How can a small protein grip a surface where greasy side chains lie among charged ones? The target, a DUF86 domain-containing protein from Chloroflexota, offers proline, leucine and methionine beside lysine, glutamate and arginine, and covering a polar group without giving it a partner costs energy.

Target sequence: MTRGLYMRRSPERDRVHLLRMRDAAQYAQQFAAGREIEELNTDIQFRMALVKAVELIGESARRTSDELRSQQPQLPWKKMIGMRNVLVHNYWAIEQDEFWDAVQNHIPALITELERLIELENKRRTE

Starting minibinder: MDEEIKEAYKSDEKEAKKMIESIMKKIEELSKDKNISPEELKKHIKHLKAQVFLFSWAKGGNDPEYEKLMEKIKKLKNR

A model of the two together, with the target as the first chain:
Amino acid sequence: MTRGLYMRRSPERDRVHLLRMRDAAQYAQQFAAGREIEELNTDIQFRMALVKAVELIGESARRTSDELRSQQPQLPWKKMIGMRNVLVHNYWAIEQDEFWDAVQNHIPALITELERLIELENKRRTE
Amino acid sequence: MDEEIKEAYKSDEKEAKKMIESIMKKIEELSKDKNISPEELKKHIKHLKAQVFLFSWAKGGNDPEYEKLMEKIKKLKNR
């Protein structure tokens, strides 16, 4: 049976946003690899690239459906969206210790869980 | 930092409660699963640890539940 009108809803768009979220998280991890928190203040290109990557994580999270988010309560949806809101509205006022902790300790865990969710979505598509 | 920005950083207590319940439910399911292979259990433990780190992120760190969750995962690994 074809996957006509019934399969155009949030699940297909959710998969795109999960992929974008995972990619942005991977960029953030790559940009920060081998870096120190003080470089947020001394390397403007580094700061801008990392902040943009983290902003994109929250933007992709914001675009996922309520259904996906309710089905995946182990992910900190409001935290990711909230951090994006801070970065969009007041990028220079971000709490650097909290931001750095997210990049160093929480984004790697986020990548692990996003890869699991993407694999689950891939299985659903091939079945 | 103004009040609106501080509020945007805060995690919802309801969200944190749902996260911990989800993690605890999965730990209980795995503890009852007598047929799971060591390789599959190792994969689940990796994901549970990631979920505990994400709970720490949502909660703001220094939460006593973090140590409790990690101890439960350790017991699951050593069963």

Every structure and every effect on binding here is predicted by computer, not measured. Each candidate is made from the parent, the best design so far, and edits always name binder residues.

Problem: K18 and A58 graze the target's P73 and P76/K79 respectively, while F53 rests on target A109, its backbone hydrogen-bonded to H106. What does K18F+F53A+A58I do?

Solution: The modelled interface deteriorates sharply, with no reliable pose, so the parent stays. Lost packing at 53 or crowding at 18 or 58 could be responsible.

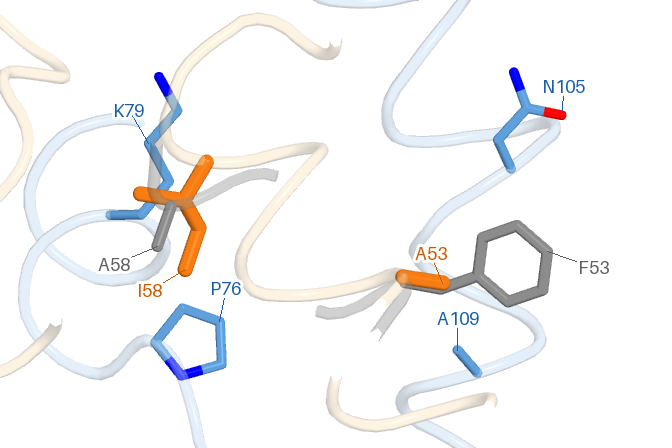
F53A and A58I near target P76, K79, N105 and A109, with old side chains gray, new ones orange and target residues blue. Throughout, dashed lines are the polar contacts of just the one model drawn; some don't hold up in repeat predictions, and the text doesn't count them.

Problem: Loop residue Y9 touches target K79, M83, V86 and E98, and W57 covers P76, K79, M80, A102 and H106. How does Y9K+W57F fare?

Solution: It falls far behind in the prediction and is dropped. No dependable pose emerges, but trading a ring for a positive charge near target K79 is a plausible cost.

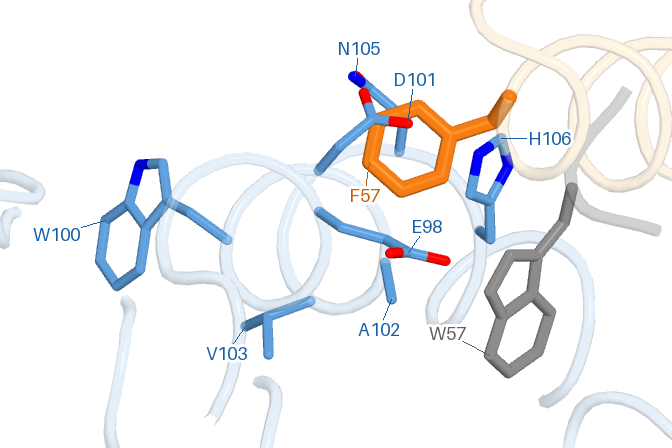
W57F near target A102, N105 and H106.

Problem: H44, on the binder's third helix, has no lasting target contact. Does H44E matter?

Solution: The modelled interface improves, and this becomes the parent. E44 forms a salt bridge with target R116, likely extending the interface through charge pairing at its edge.

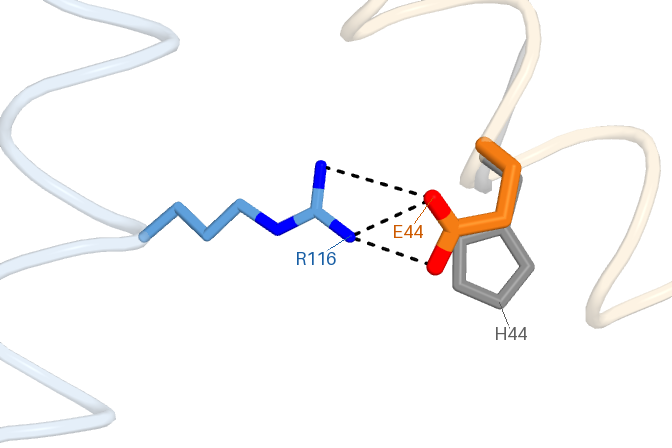
H44E with target R116.

Problem: Neither A8 in the first helix nor K14 in the second steadily touches the target. What comes of A8Q+K14E?

Solution: The calculation favors the pair, and both carry forward. Q8 hydrogen-bonds to target N85. E14 makes no contact, though its charge may suit the target's lysines; the credit cannot be divided.

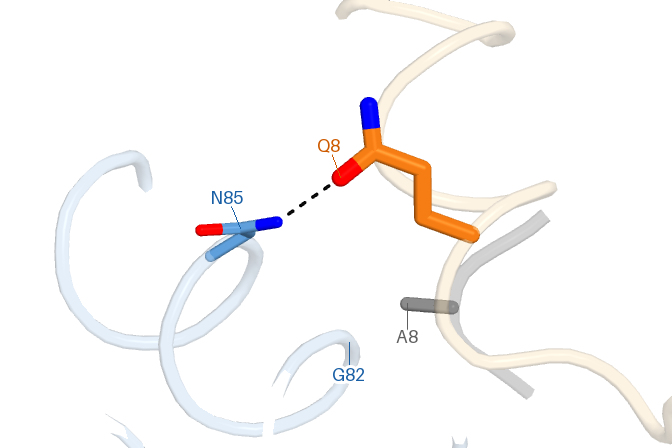
A8Q with target G82 and N85.

Problem: I5 touches target V86 and H89, E15 hydrogen-bonds to the backbone of W77, K78 and K79, A50 sits against A109, T112 and E113, and Q51 hydrogen-bonds to E113. What about I5H+E15Y+A50T+Q51D?

Solution: The set is predicted to be strongly deleterious and is discarded, its placement uncertain. Removing the carboxylate at 15 and putting one beside target E113 are both suspects.

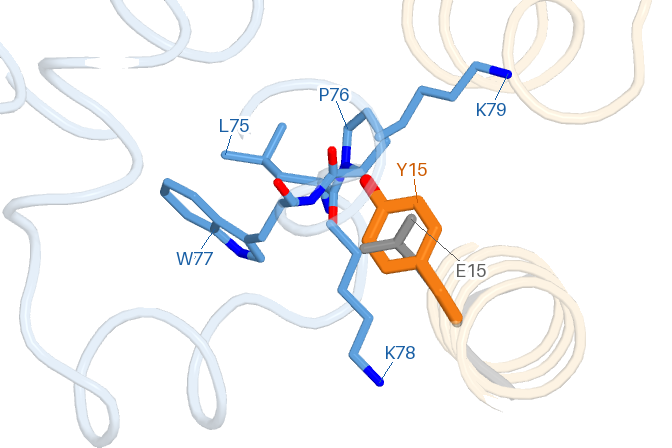
E15Y near target W77, K78 and K79.

Problem: Besides its backbone hydrogen bonds, E15 lies against target P76 and K78. What happens with E15W alone?

Solution: The candidate comes out far behind, without a trustworthy pose, and E15 stays. A carboxylate can accept hydrogen bonds from the exposed backbone NH groups at a helix's start, which a bulky indole presumably cannot replace.

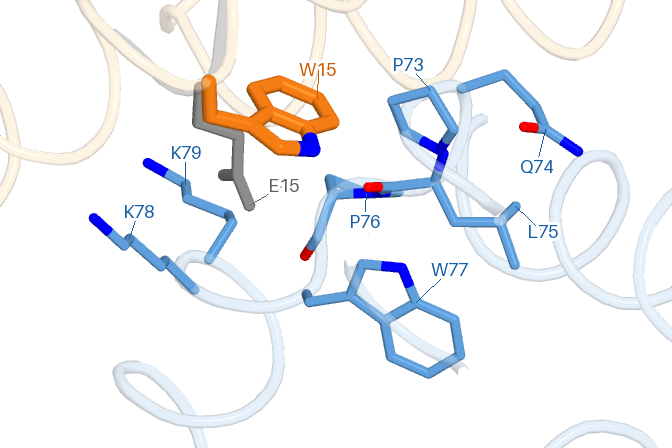
E15W near target P76, W77, K78 and K79.

Problem: D2 is free, K26 lies near the like-charged target R116, Q51 bonds to E113, and L54 nestles among P76, H106, A109, L110 and E113. How does D2F+K26E+Q51F+L54P compare?

Solution: The calculation heavily disfavors it and finds no convincing pose, leaving the parent in place. Proline probably disrupts the third helix, and phenylalanine cannot supply Q51's hydrogen bond.

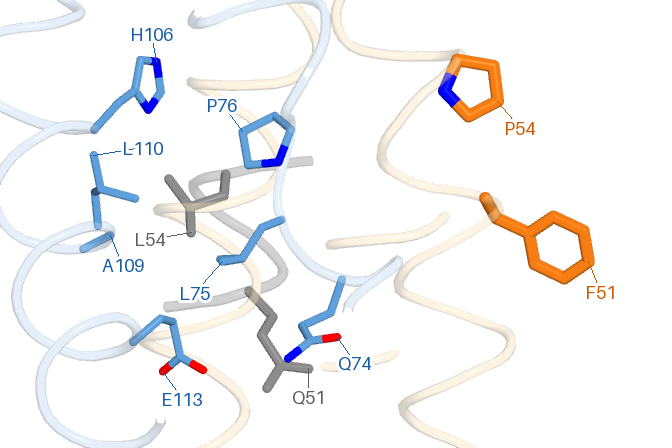
L54P and Q51F near target Q74, P76, L110 and E113.

Problem: L54 fills a largely nonpolar spot bounded by target P76, A109 and L110. What does L54Y do by itself?

Solution: The modelled interface deteriorates greatly, and leucine is retained. No pose is secure, but tyrosine is probably too long and polar for this spot.

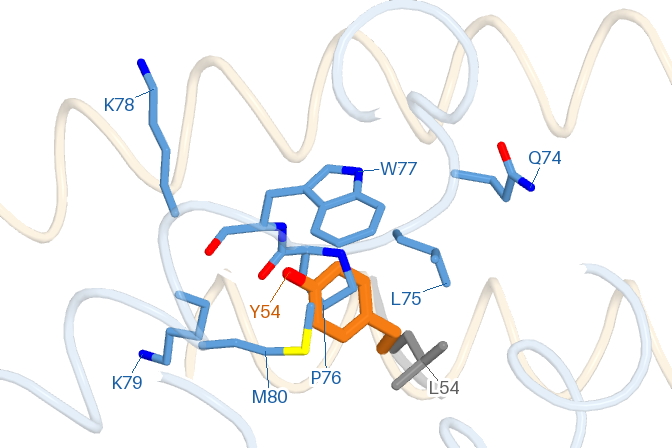
L54Y near target L75, P76 and M80.

Problem: Q8 bonds to target N85, E15 to the W77–K79 backbone and Q51 to E113, while A58 brushes P76 and K79. What follows from Q8N+E15D+Q51S+A58F?

Solution: It trails far behind in the prediction and is set aside. F58 packs against target P76 and K79, and D15 pairs with K78, but the three shortened side chains lose their original hydrogen bonds, likely the greater effect.

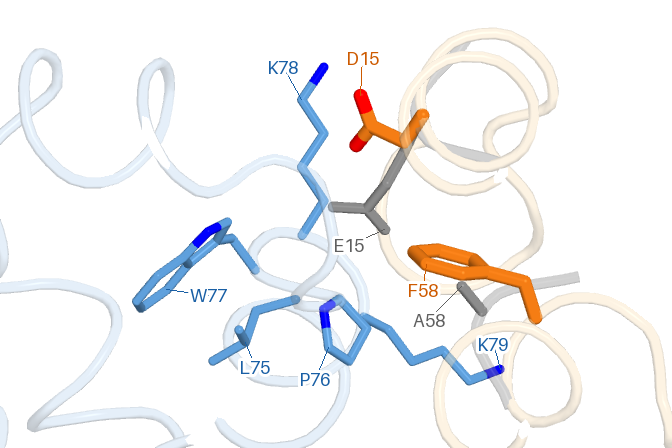
E15D and A58F with target P76, K78 and K79.

Problem: I5 and Y9 cover the region around target V86, D12 forms a salt bridge with K78, and E15 holds the adjacent backbone. How does I5Q+Y9K+D12N+E15M fare?

Solution: The calculation strongly disfavors it, so the parent stands. Q5 and K9 lose contact, N12 only skims target K78, and M15 merely leans on it. Losing both acids probably compounds the lost packing.

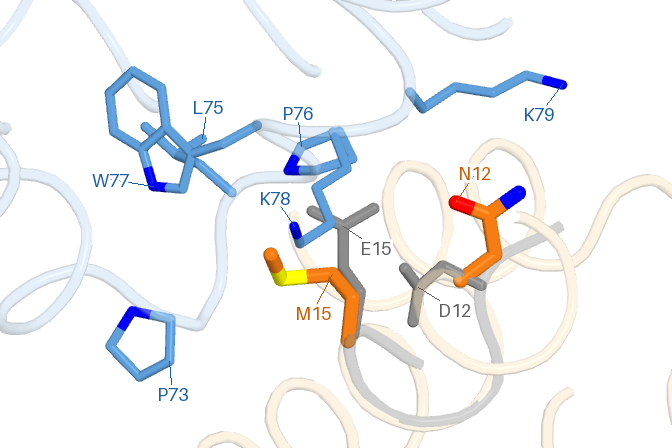
E15M and D12N with target W77, K78 and K79.

Problem: I5 and Y9 touch target V86, E15 bonds to the W77–K79 backbone, and S22 meets P73 and Q74. What about I5Q+Y9K+E15D+S22A?

Solution: This is predicted to be deleterious and is not kept. A22 preserves its contacts, but Q5 and K9 disengage, D15 misses the backbone, and D12 loses its bridge to target K78. This end of the binder seems to loosen.

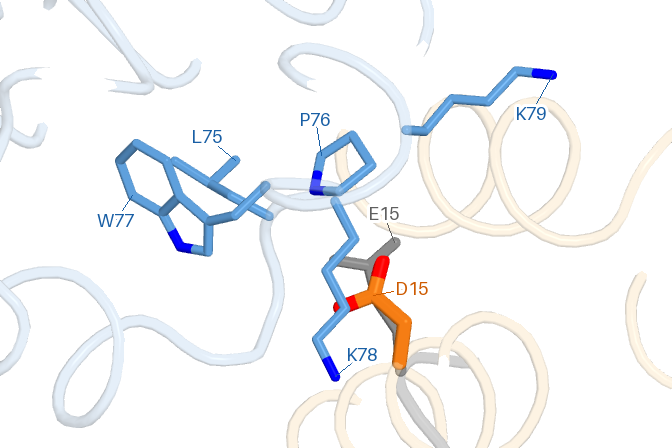
E15D with target W77, K78 and K79.

Problem: Y9 and W57 flank target K79 and M83, while M19 and S22 share the P73–P76 loop. What does Y9F+M19F+S22W+W57N yield?

Solution: The modelled interface deteriorates badly, no credible pose remains, and the parent continues. Asparagine likely cannot replace W57's broad nonpolar face, and the added rings may crowd the loop.

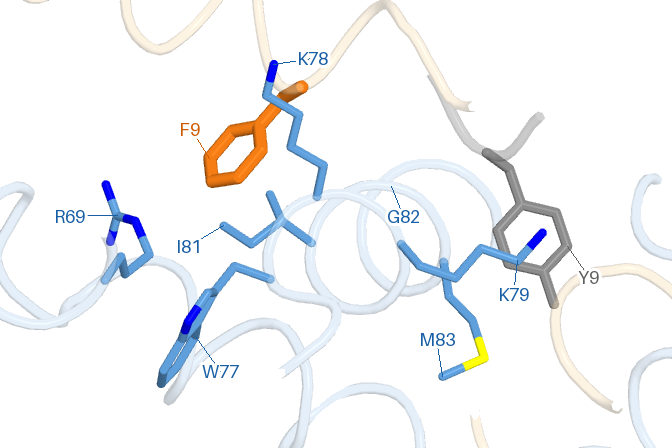
Y9F near target K79, G82 and M83.

Problem: D12 pairs with target K78, and M19 lies along Q74, L75 and P76. What is the effect of D12W+M19T?

Solution: The candidate lands far behind in the prediction and is dropped. W12 and T19 hydrogen-bond to the target backbone at K78 and P73 respectively, but this apparently cannot repay the lost salt bridge and nonpolar packing.

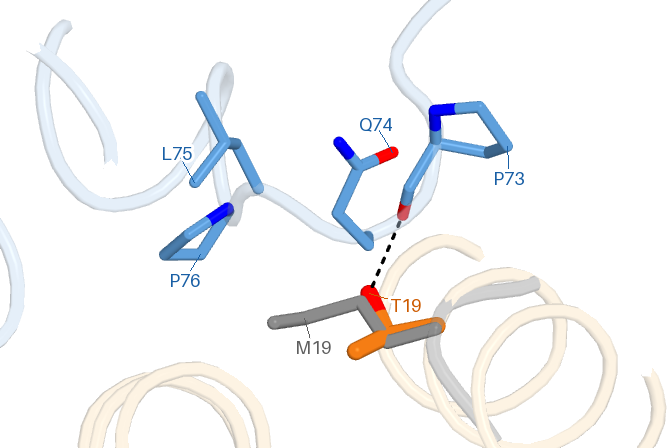
M19T with target P73, Q74, L75 and P76.

Problem: I5 touches target V86 and H89, Q8 bonds to N85, D12 pairs with K78, and A58 grazes P76 and K79. How does I5F+Q8L+D12P+A58Y compare?

Solution: It is predicted to be very deleterious, and the parent holds. L8 reaches target I81 and Y58 bonds to K79's backbone, but F5 and P12 have no stable partners. The lost polar contacts may outweigh those gains.

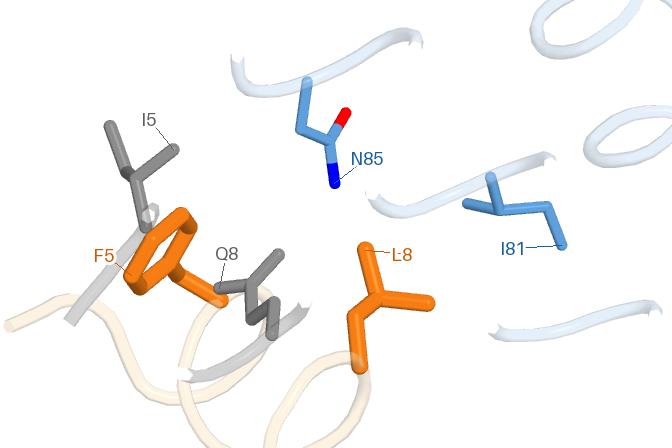
Q8L and I5F with target I81 and N85.

Problem: K18 skims target P73, K43 has no steady partner, and F53 rests on A109 with a backbone bond to H106. What does K18E+K43E+F53N do?

Solution: It comes out ahead in the prediction and becomes the parent. N53 hydrogen-bonds to target H106 and the N105 backbone while still touching A109, suggesting that an amide suits this polar rim. The glutamates add no contacts, though their charge may contribute.

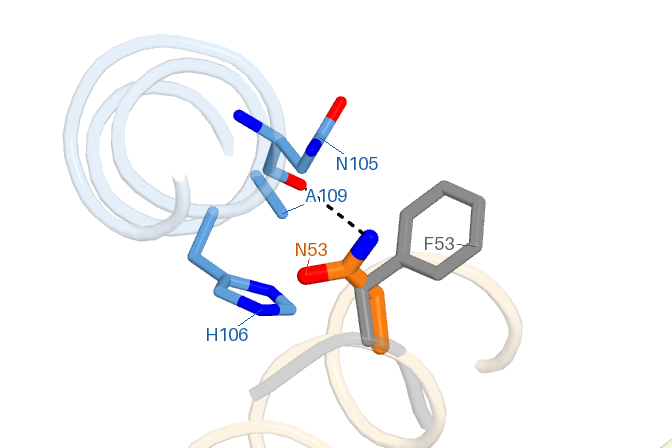
F53N with target N105, H106 and A109.

Problem: S22 meets target P73 and Q74, whereas V52, E65 and K75 of the binder make no lasting contact. What comes of S22V+V52A+E65D+K75E?

Solution: The modelled interface improves, and all four carry forward. V22 touches only target P73, E15 regains a bond to K79's backbone lost in the parent, and K26 no longer sits close to R116. These small shifts do not clearly explain the gain.

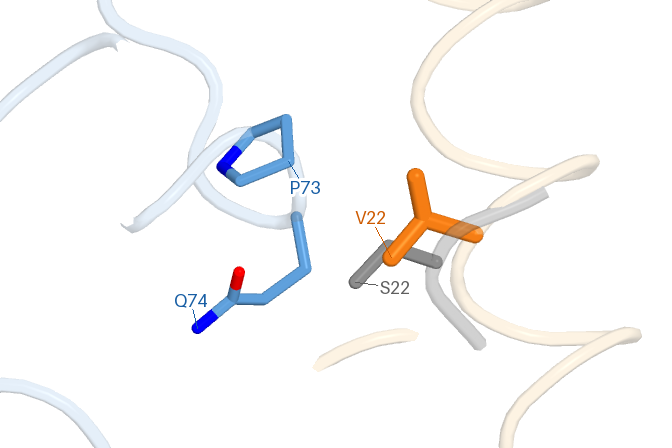
S22V with target P73 and Q74.

Problem: A50 and L54 sit a turn apart, both against target A109 and E113. How does A50V+L54R fare?

Solution: The calculation disfavors it by a wide margin, no pose is reliable, and the parent stays. Arginine would likely bury a charge beside target L110, and valine may crowd the helix contact.

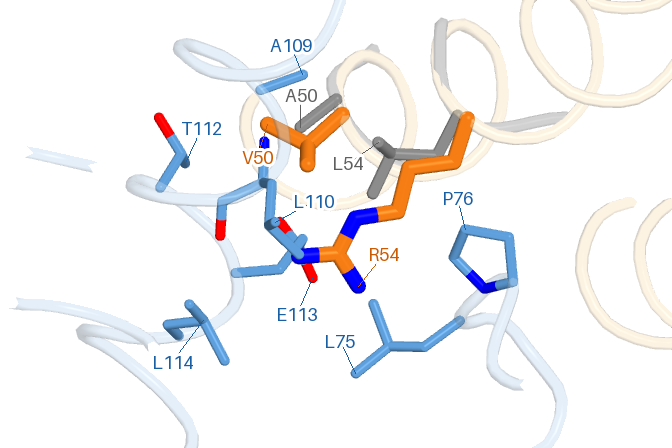
L54R and A50V near target A109, L110, T112 and E113.

Problem: S11 brushes target K78, E15 holds the W77–K79 backbone, V22 touches P73, and W57 covers the patch around M80. What about S11L+E15D+V22A+W57F?

Solution: The set is predicted to be neutral, so the parent is kept. L11 leans on target K78, A22 touches P73 and Q74, D15 keeps the backbone bonds this time, and F57 retains all of W57's partners except M80. In this setting, a shorter acid and smaller ring seem adequate.

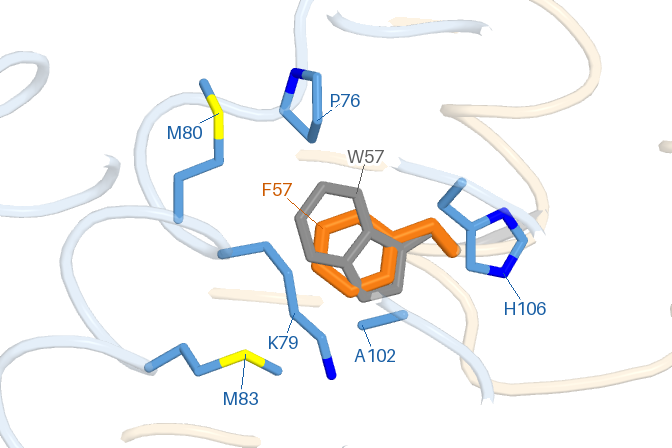
W57F with target P76, K79, M80, M83, A102 and H106.

Problem: D12 pairs with target K78, E15 bonds to the neighboring backbone, and L54 contacts P76 and L110. What does D12W+E15I+L54Y do?

Solution: The modelled interface deteriorates severely, with no believable pose, and the edits are discarded. Both acids are gone, and L54Y was already strongly disfavored alone.

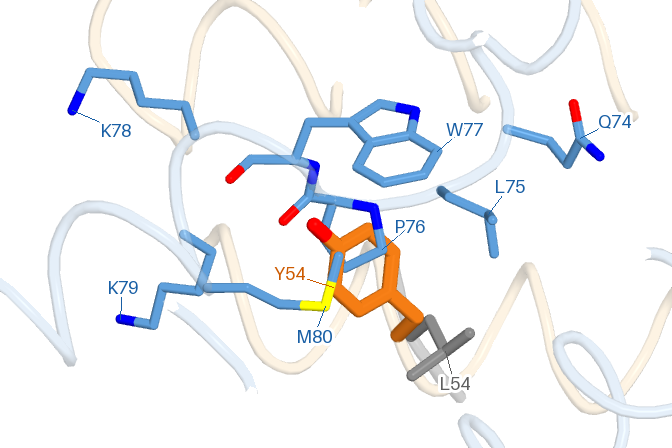
L54Y near target L75, P76 and M80.

The best design carries H44E+A8Q+K14E+K18E+K43E+F53N+S22V+V52A+E65D+K75E and comes out far ahead of the start in the prediction, with a confidently modelled interface.

Final sequence: MDEEIKEQYKSDEEEAKEMIEVIMKKIEELSKDKNISPEELKEEIKHLKAQANLFSWAKGGNDPDYEKLMEKIKELKNR

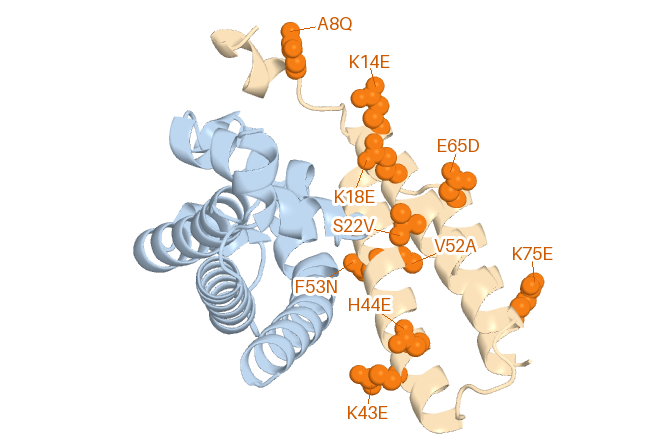
The final complex, target pale blue and binder pale orange, with side chains that differ from the start as orange spheres.

For this target, the predictions favor a nonpolar center: leucine at binder position 54 against target P76, A109 and L110, an aromatic ring at 57 over P76 and M83, methionine at 19 along Q74–P76, and a small residue at 50. Around it they favor matched polar groups: a carboxylate at 15 for the target's W77–K79 backbone, acids at 12 and 44 for K78 and R116, H47 and Q51 for E113, and asparagine at 53 for N105 and H106. Binder residues 5, 8 and 9 make no steady contact in the final model, although every candidate replacing I5 or Y9 falls behind.

The clearest things to avoid are tryptophan at 15 and tyrosine at 54, each disfavored alone. Combined edits also warn against proline or arginine at 54, and against giving up the acid at 12 or the glutamine at 51.